# Side-chain changes at a nanobody interface with an archaeal molybdopterin oxidoreductase

The starting design was a 118-residue nanobody, modelled with its CDR3 lying along a strand of an archaeal molybdopterin oxidoreductase, possibly a single domain of that protein. All structures and binding outcomes described here were computed by a prediction model, and none was measured.

Target sequence: MKNEIICISCPLGCYLTVNHNQNKLKNVIGNRCSLGLNYAKKEILNPERTLTTTVKVSNGNLPLVSVKTSQPIPKNKIFSAMKLLAKIKIDAPVEIGEKIIQNIFDTNANVIATKNIIKMKK

Starting nanobody: QVQLQESGGGLVQAGGSLRLSCAASGYTFSTYTLGWYRQAPGKEREFVAAIFPLDNTKYADSVKGRFTISRDNAKNTVYLQMNSLKPEDTAVYYCAAARYYTLDFKYWGQGTQVTVSS

A model of the two together, with the target as the first chain:
Amino acid sequence: MKNEIICISCPLGCYLTVNHNQNKLKNVIGNRCSLGLNYAKKEILNPERTLTTTVKVSNGNLPLVSVKTSQPIPKNKIFSAMKLLAKIKIDAPVEIGEKIIQNIFDTNANVIATKNIIKMKK
Amino acid sequence: QVQLQESGGGLVQAGGSLRLSCAASGYTFSTYTLGWYRQAPGKEREFVAAIFPLDNTKYADSVKGRFTISRDNAKNTVYLQMNSLKPEDTAVYYCAAARYYTLDFKYWGQGTQVTVSS
């Protein structure tokens, strides 16, 4: 399989061509340093993304709070994480940095709030 | 502030059963993860069981099949049903609570003694 990606590990922004079979890297073309090779290996063999989304909030000044994963998680777990977070309703007040989910899907990433939500008086 | 109070501890013979209760006061109980930990003399506190906001559960391997965690949101109470008790289960049992889906517990009860005689 062949993928074309742009390395973002350094300012050069190398254009990489990556050949692989499922979970085995065959070669990388276009990298100018080991950072480009490491980037290609991670992106093709074990792609990860930071998830950002919203979670429902009861009794808050806003009905939703923004959240993110504390570190990138495997790309193949993003959809499942969004489905889980869509089911969750949390209660105000919510503080920035508060853990909503610890160690989501055994990724060692937490889902944390990125905004304060204050409790509505009635 | 969440306040937790355990009850139901006591002395029981090996093979017997005991049900612990933990009454909670404070915010909406149903959005909390609730758990039980235990600490035997001279040992570190260890995880026993937890129940999460969507009522999924987690157990330590040493208690699976013997202990059952449950909760009654109307009574703000979490329970630990302990069956087939062994002398190794002797410990102070603590109720714990955390907001949402985490085992990073911030609120703790005073503890209740469970003693299993051989």
């Amino acid at each position: 399989m062949k993928n074309e990606i742009i390395c973002i590990s350094c300012p050069l922004g190398c254009y990489l061509t990556v050949n692989h079979n499922q979970n085995k890297l065959k070669n990388v073309i276009g990298n100018r340093c080991s950072l480009g090779l490491n980037y290609a290996k991670k992106e093709i063999l074990n792609p990860e993304r930071t998830l950002t989304t919203t979670v429902k909030v009861s009794n808050g000044n806003l009905p939703l709070v923004s959240v993110k994963t504390s570190q990138p998680i495997p790309k193949n777990k993003i959809f499942s994480a969004m489905k889980l977070l869509a089911k969750i309703k949390i209660d105000a007040p919510v503080e920035i940095g508060e853990k909503i989910i610890q160690n989501i899907f055994d990724t060692n990433a937490n889902v944390i709030a990125t905004k304060n939500i204050i409790k509505m008086k009635k | 502030q969440v306040q937790l109070q355990e009850s139901g501890g006591g002395l029981v013979q090996a093979g017997g059963s005991l049900r612990l209760s933990c009454a909670a006061s404070g915010y909406t109980f149903s959005t909390y993860t609730l758990g039980w930990y235990r600490q035997a003399p001279g040992k570190e506190r260890e995880f026993v069981a937890a129940i999460f906001p969507l009522d999924n559960t987690k157990y330590a391997d040493s208690v699976k099949g013997r202990f059952t965690i449950s909760r009654d949101n109307a009574k703000n109470t979490v329970y630990l049903q302990m069956n087939s008790l062994k002398p190794e289960d002797t410990a102070v049992y603590y109720c714990a609570a955390a907001r949402y889906y985490t085992l990073d517990f911030k609120y703790w009860g005073q503890g209740t003694q469970v003693t299993v005689s051989s």

Numbering runs sequentially along each chain and follows no antibody scheme. Binder Y101 paired its backbone with target I100 and Q102 and rested against I88 and I101. Binder Y100 lay against target I90, E98 and I100, and hydrogen-bonded to the D91 backbone. Salt bridges joined binder R99 to target E98 and binder D104 to target K99. Binder T102, L103 and D104 hydrogen-bonded to target Q102, while L54 in CDR2 leaned on target K87.

Each variant was made from the best design so far, called the working design, and compared with it.

## The paired strand and CDR1

With Y101K, the predicted affinity of the binder for the target fell. The tyrosine had covered target I88 and I101, whereas the lysine variant could not be placed reliably. A flexible, charged side chain is presumably a poor substitute for a ring on this hydrophobic surface.

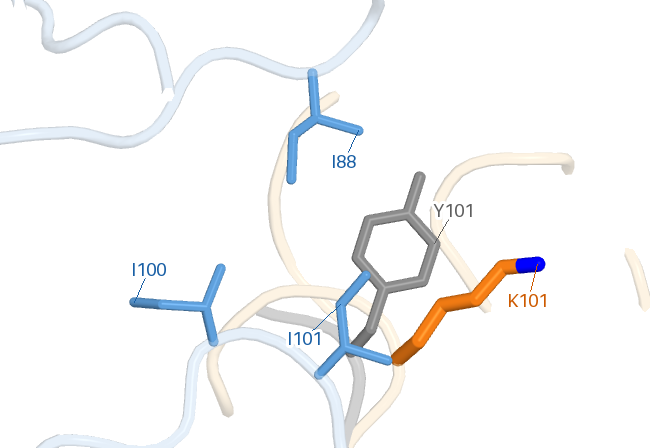
Y101K beside target I88, I100 and I101, with the old side chain gray, the new one orange and target residues blue. Each close-up shows one of several predicted models, with close polar atoms joined by dashes; a bond that most other predictions lack is treated as absent in the text.

With Y27G, the predictions suggested that the binder might well bind just as before. This CDR1 tyrosine had only grazed target K119, and glycine made no lasting contact, so the ring probably contributed little.

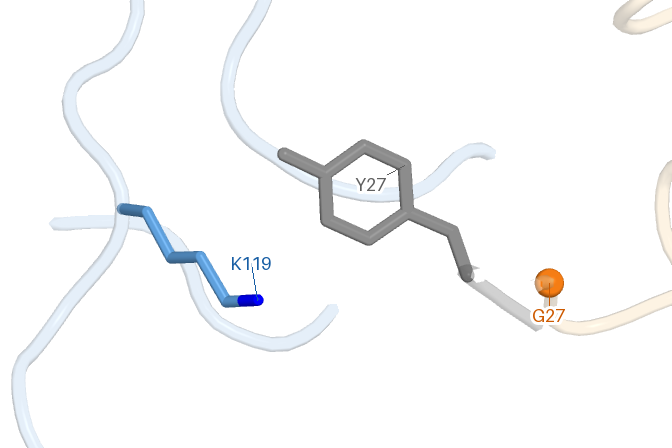
Y27G and target K119.

When T31L was tried, modelled binding held steady. The CDR1 threonine had merely brushed target K89. The leucine variant's placement was uncertain, so contacts could not explain the tie, and the starting sequence remained the working design.

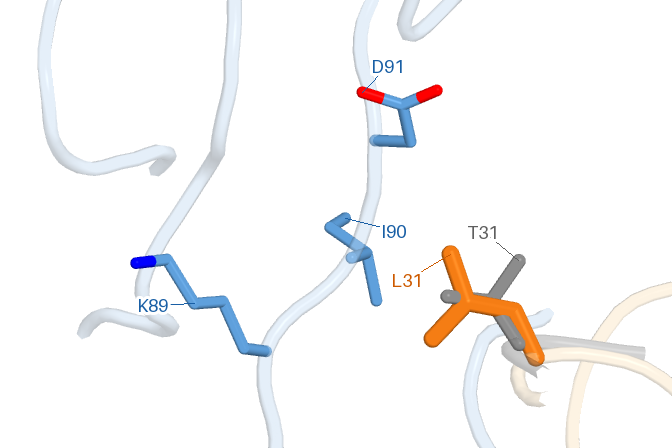
T31L near target K89, I90 and D91.

## CDR3 and the neighbouring CDR2

Predicted binding after R99K and Y100F was better than that of the working design. Binder K99 kept arginine's hydrogen bond to the target P93 backbone and lay against that proline, but lost the links to D91 and E98. F100 retained the contacts with target I90, E98 and I100 without tyrosine's hydrogen bond to D91, and binder T102 ceased to rest against target Q102, though still hydrogen-bonded to it. These mostly lost contacts did not explain the gain, and neither change could be credited alone. Both were carried forward.

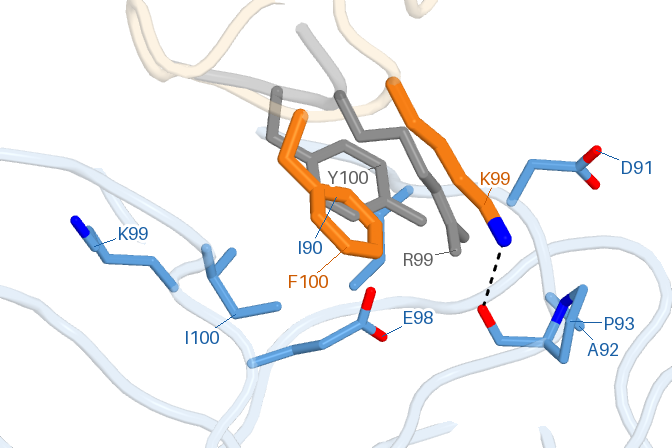
R99K and Y100F among target I90, D91, P93, E98 and I100.

The variant combining L54Q, Y101M and T102Q seemingly had a lower predicted affinity than the working design, and its position on the target was unresolved. L54 had by then only skimmed target L84 and I88, while T102 had hydrogen-bonded to target Q102. Losing the ring at binder position 101 may have mattered again, although the changes could not be separated.

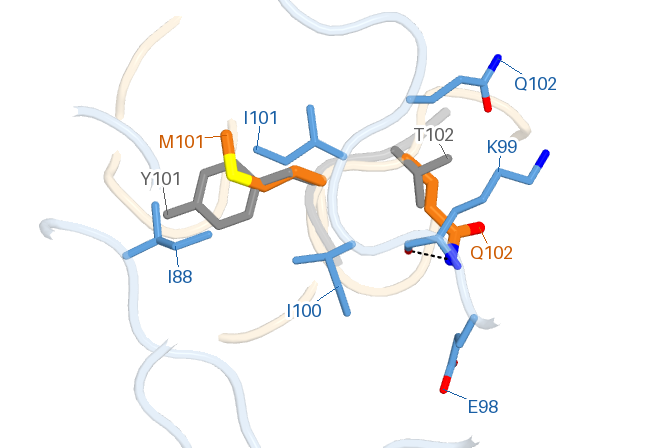
Y101M and T102Q near target I88, I100, I101 and Q102.

With L54Y and D104S, the computed affinity fell sharply, and no dependable arrangement emerged. Serine could not reproduce the aspartate's salt bridge to target K99, while tyrosine added bulk at a lightly held site beside target L84 and I88. Either could have contributed.

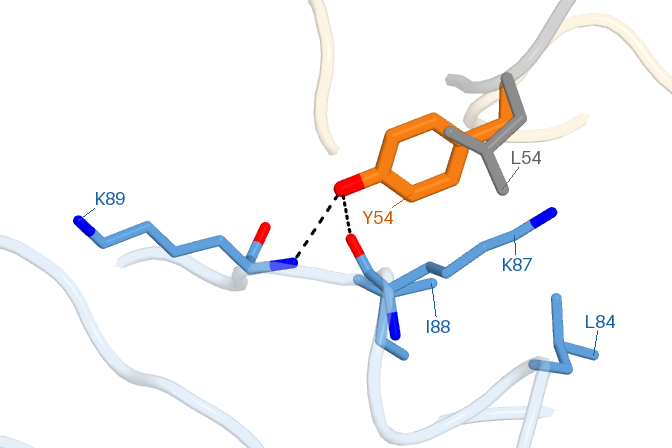
L54Y beside target L84, K87, I88 and K89.

With F100D and L103Y, the binder might well bind far less avidly, according to a prediction that left its placement unsettled. Binder L103 had engaged target Q102 through its backbone, which tyrosine could in principle also do. Aspartate, however, replaced a ring with a negative charge near target I90, I100 and the acidic E98, a plausible but unisolated cause.

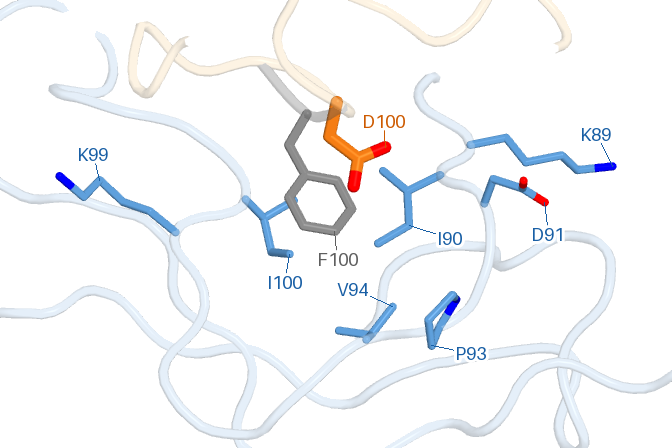
F100D near target I90, D91 and I100, with the variant superimposed on the earlier design's pose.

When D104N was tried, modelled binding dropped, and the complex was poorly defined. Asparagine is close to aspartate in size but neutral, so this single change suggested that the salt bridge to target K99 mattered.

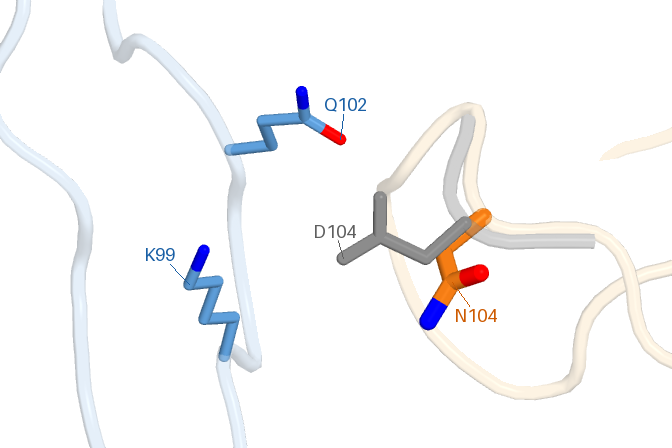
D104N with target K99 and Q102.

Predicted binding after F100H, Y101K and T102V was far worse than that of the working design, with no trustworthy geometry. Both rings that had covered the target's isoleucines gave way to more polar side chains, and valine lacked threonine's hydroxyl beside target Q102. Y101K had already been unfavorable alone, but the share of each change remained unknown.

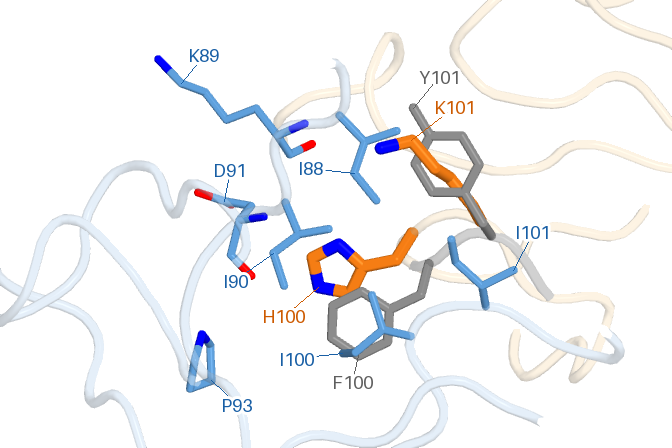
F100H and Y101K near target I88, I90, I100 and I101, with the variant overlaid on the earlier design's pose.

The F100W, Y101K and D104N variant seemingly had a much lower computed affinity, and it too lacked a settled position. It gave up the ring against target I88 and I101 and the charge facing target K99, each costly on its own. It therefore said little about whether tryptophan could fit at binder position 100.

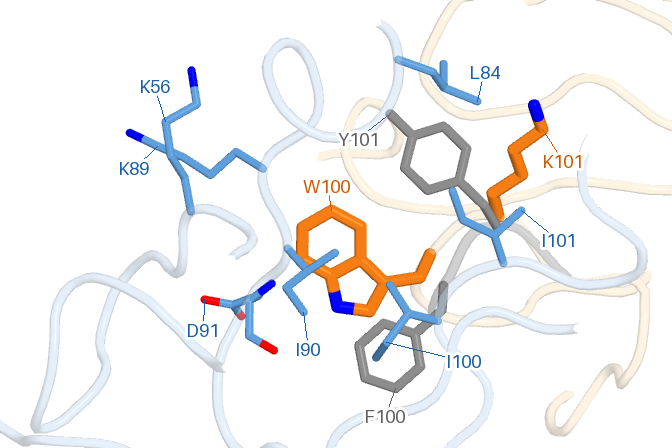
F100W and Y101K near target I90, D91, I100 and I101, with the variant set onto the earlier design's pose.

## The CDR loops around target I88 to K99

With Y27F, K99R and Y101W, the predicted affinity rose greatly. Binder F27, like the tyrosine, made no persistent contact. The restored R99 hydrogen-bonded to the backbone of target D91 and P93 and formed salt bridges with D91 and E98. W101 preserved the strand pairing and the contacts with target I88 and I101, where its broader ring may have buried more hydrophobic surface.

Elsewhere, binder T28 and T31 gained hydrogen bonds to target D91, and T102 exchanged its hydrogen bond to target Q102 for contact with target K99. No change was isolated, and all three entered the working design.

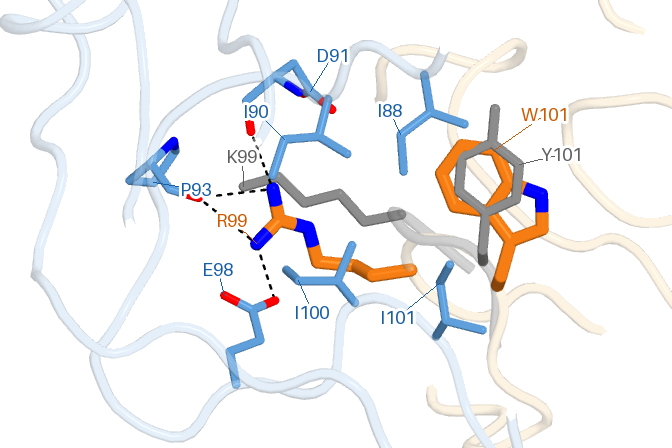
Y101W and K99R among target I88, D91, P93, E98, I100 and I101.

With L54H, the model indicated that the binder might well bind as before. Histidine settled against target I88, where leucine had only lightly touched L84 and I88. The closer contact brought no evident advantage, and leucine was retained.

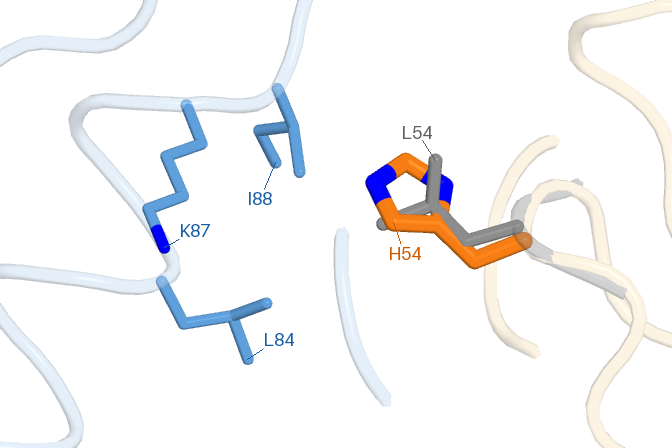
L54H beside target L84, K87 and I88.

When F100V was tried, modelled binding dropped steeply, and the binder had no reliable position. Phenylalanine had spanned target I90, E98 and I100. Valine is also hydrophobic but short and branched, so the site probably required the reach or flat face of a ring.

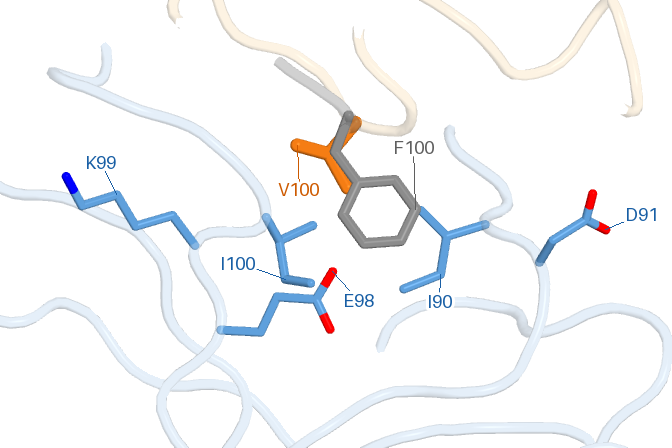
F100V near target I90, E98 and I100.

Predicted binding after R99W was far worse than that of the working design, and the arrangement was uncertain. Arginine had reached the backbone of target D91 and P93 and the carboxylates of D91 and E98. Both arginine and lysine had been accommodated here, suggesting that this acidic loop suited a flexible, positive side chain better than a bulky, neutral one.

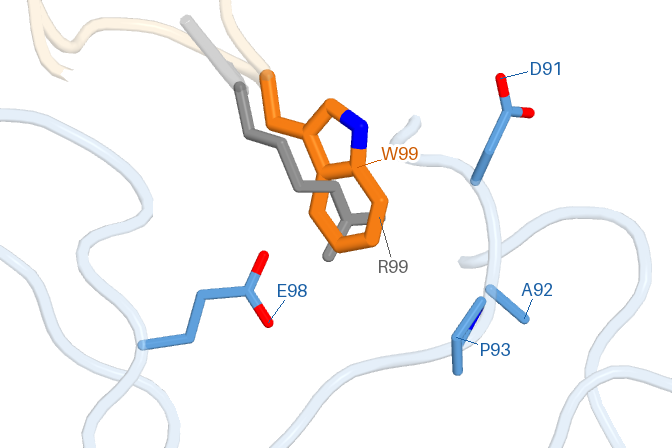
R99W near target D91, A92, P93 and E98.

The D104K variant seemingly had a far lower predicted affinity and could not be positioned with confidence. A positive charge replaced the salt-bridge partner of target K99. Repulsion would be consistent with a penalty larger than that seen earlier for neutral asparagine.

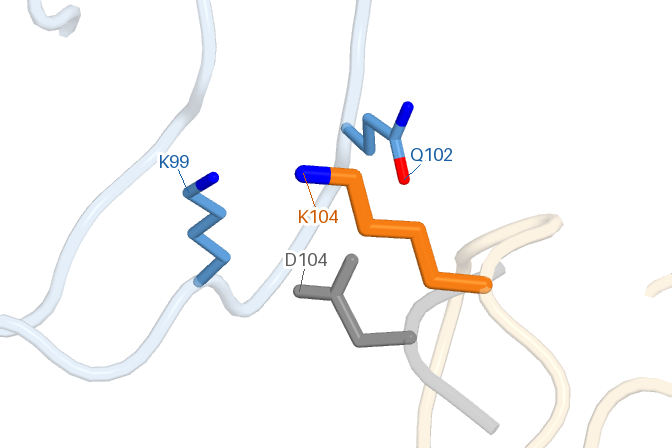
D104K with target K99 and Q102.

With P53M, the computed affinity rose. The CDR2 proline had made no sustained contact, whereas methionine reached target I88, plausibly extending the hydrophobic cover beside binder W101. Binder L54 also settled against target K87 and I88, and T31 against target I90, although R99 lost its salt bridge to target D91. The change was kept.

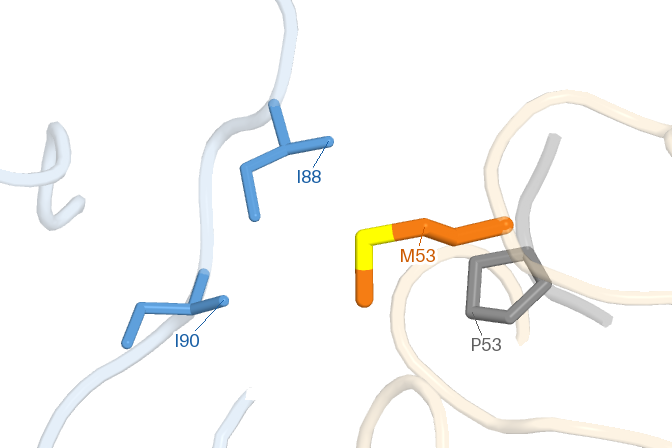
P53M near target I88 and I90.

## The interface as a whole

The best design overall carried Y27F, P53M, Y100F and Y101W, with R99 as at the start. It was predicted to bind far better than the starting design, through a confidently modelled interface.

Final nanobody: QVQLQESGGGLVQAGGSLRLSCAASGFTFSTYTLGWYRQAPGKEREFVAAIFMLDNTKYADSVKGRFTISRDNAKNTVYLQMNSLKPEDTAVYYCAAARFWTLDFKYWGQGTQVTVSS

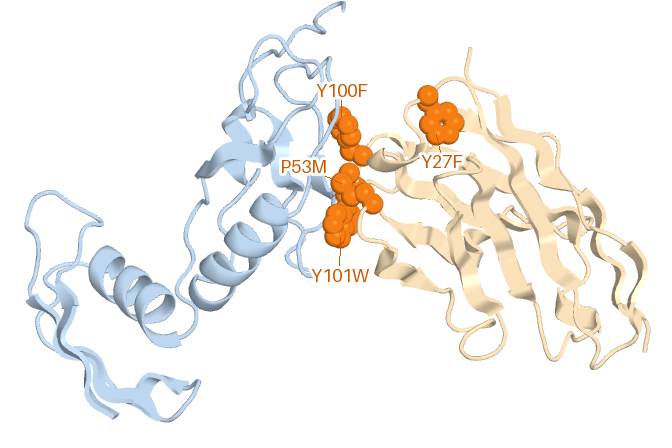
The final complex, with the target pale blue, the binder pale orange and side chains differing from the start as orange spheres.

The predictions favored an interface carried by CDR3, paired with the target strand at I100 and Q102 and presenting aromatic side chains to the nearby isoleucines. Phenylalanine suited binder position 100, against target I90 and I100, and tryptophan suited position 101, against target L84, I88 and I101. Flanking charges were best matched to the target, with a positive residue at binder 99, finally arginine facing E98, and aspartate at binder 104 facing K99.

At the rim, the predictions favored methionine at binder 53 against target I88. Binder T28 and T31 supplied hydrogen bonds to target D91, while positions 27 and 54 tolerated some variation. The changes to avoid were a short side chain at binder 100, lysine at 101, tryptophan at 99, and removal or reversal of the negative charge at 104.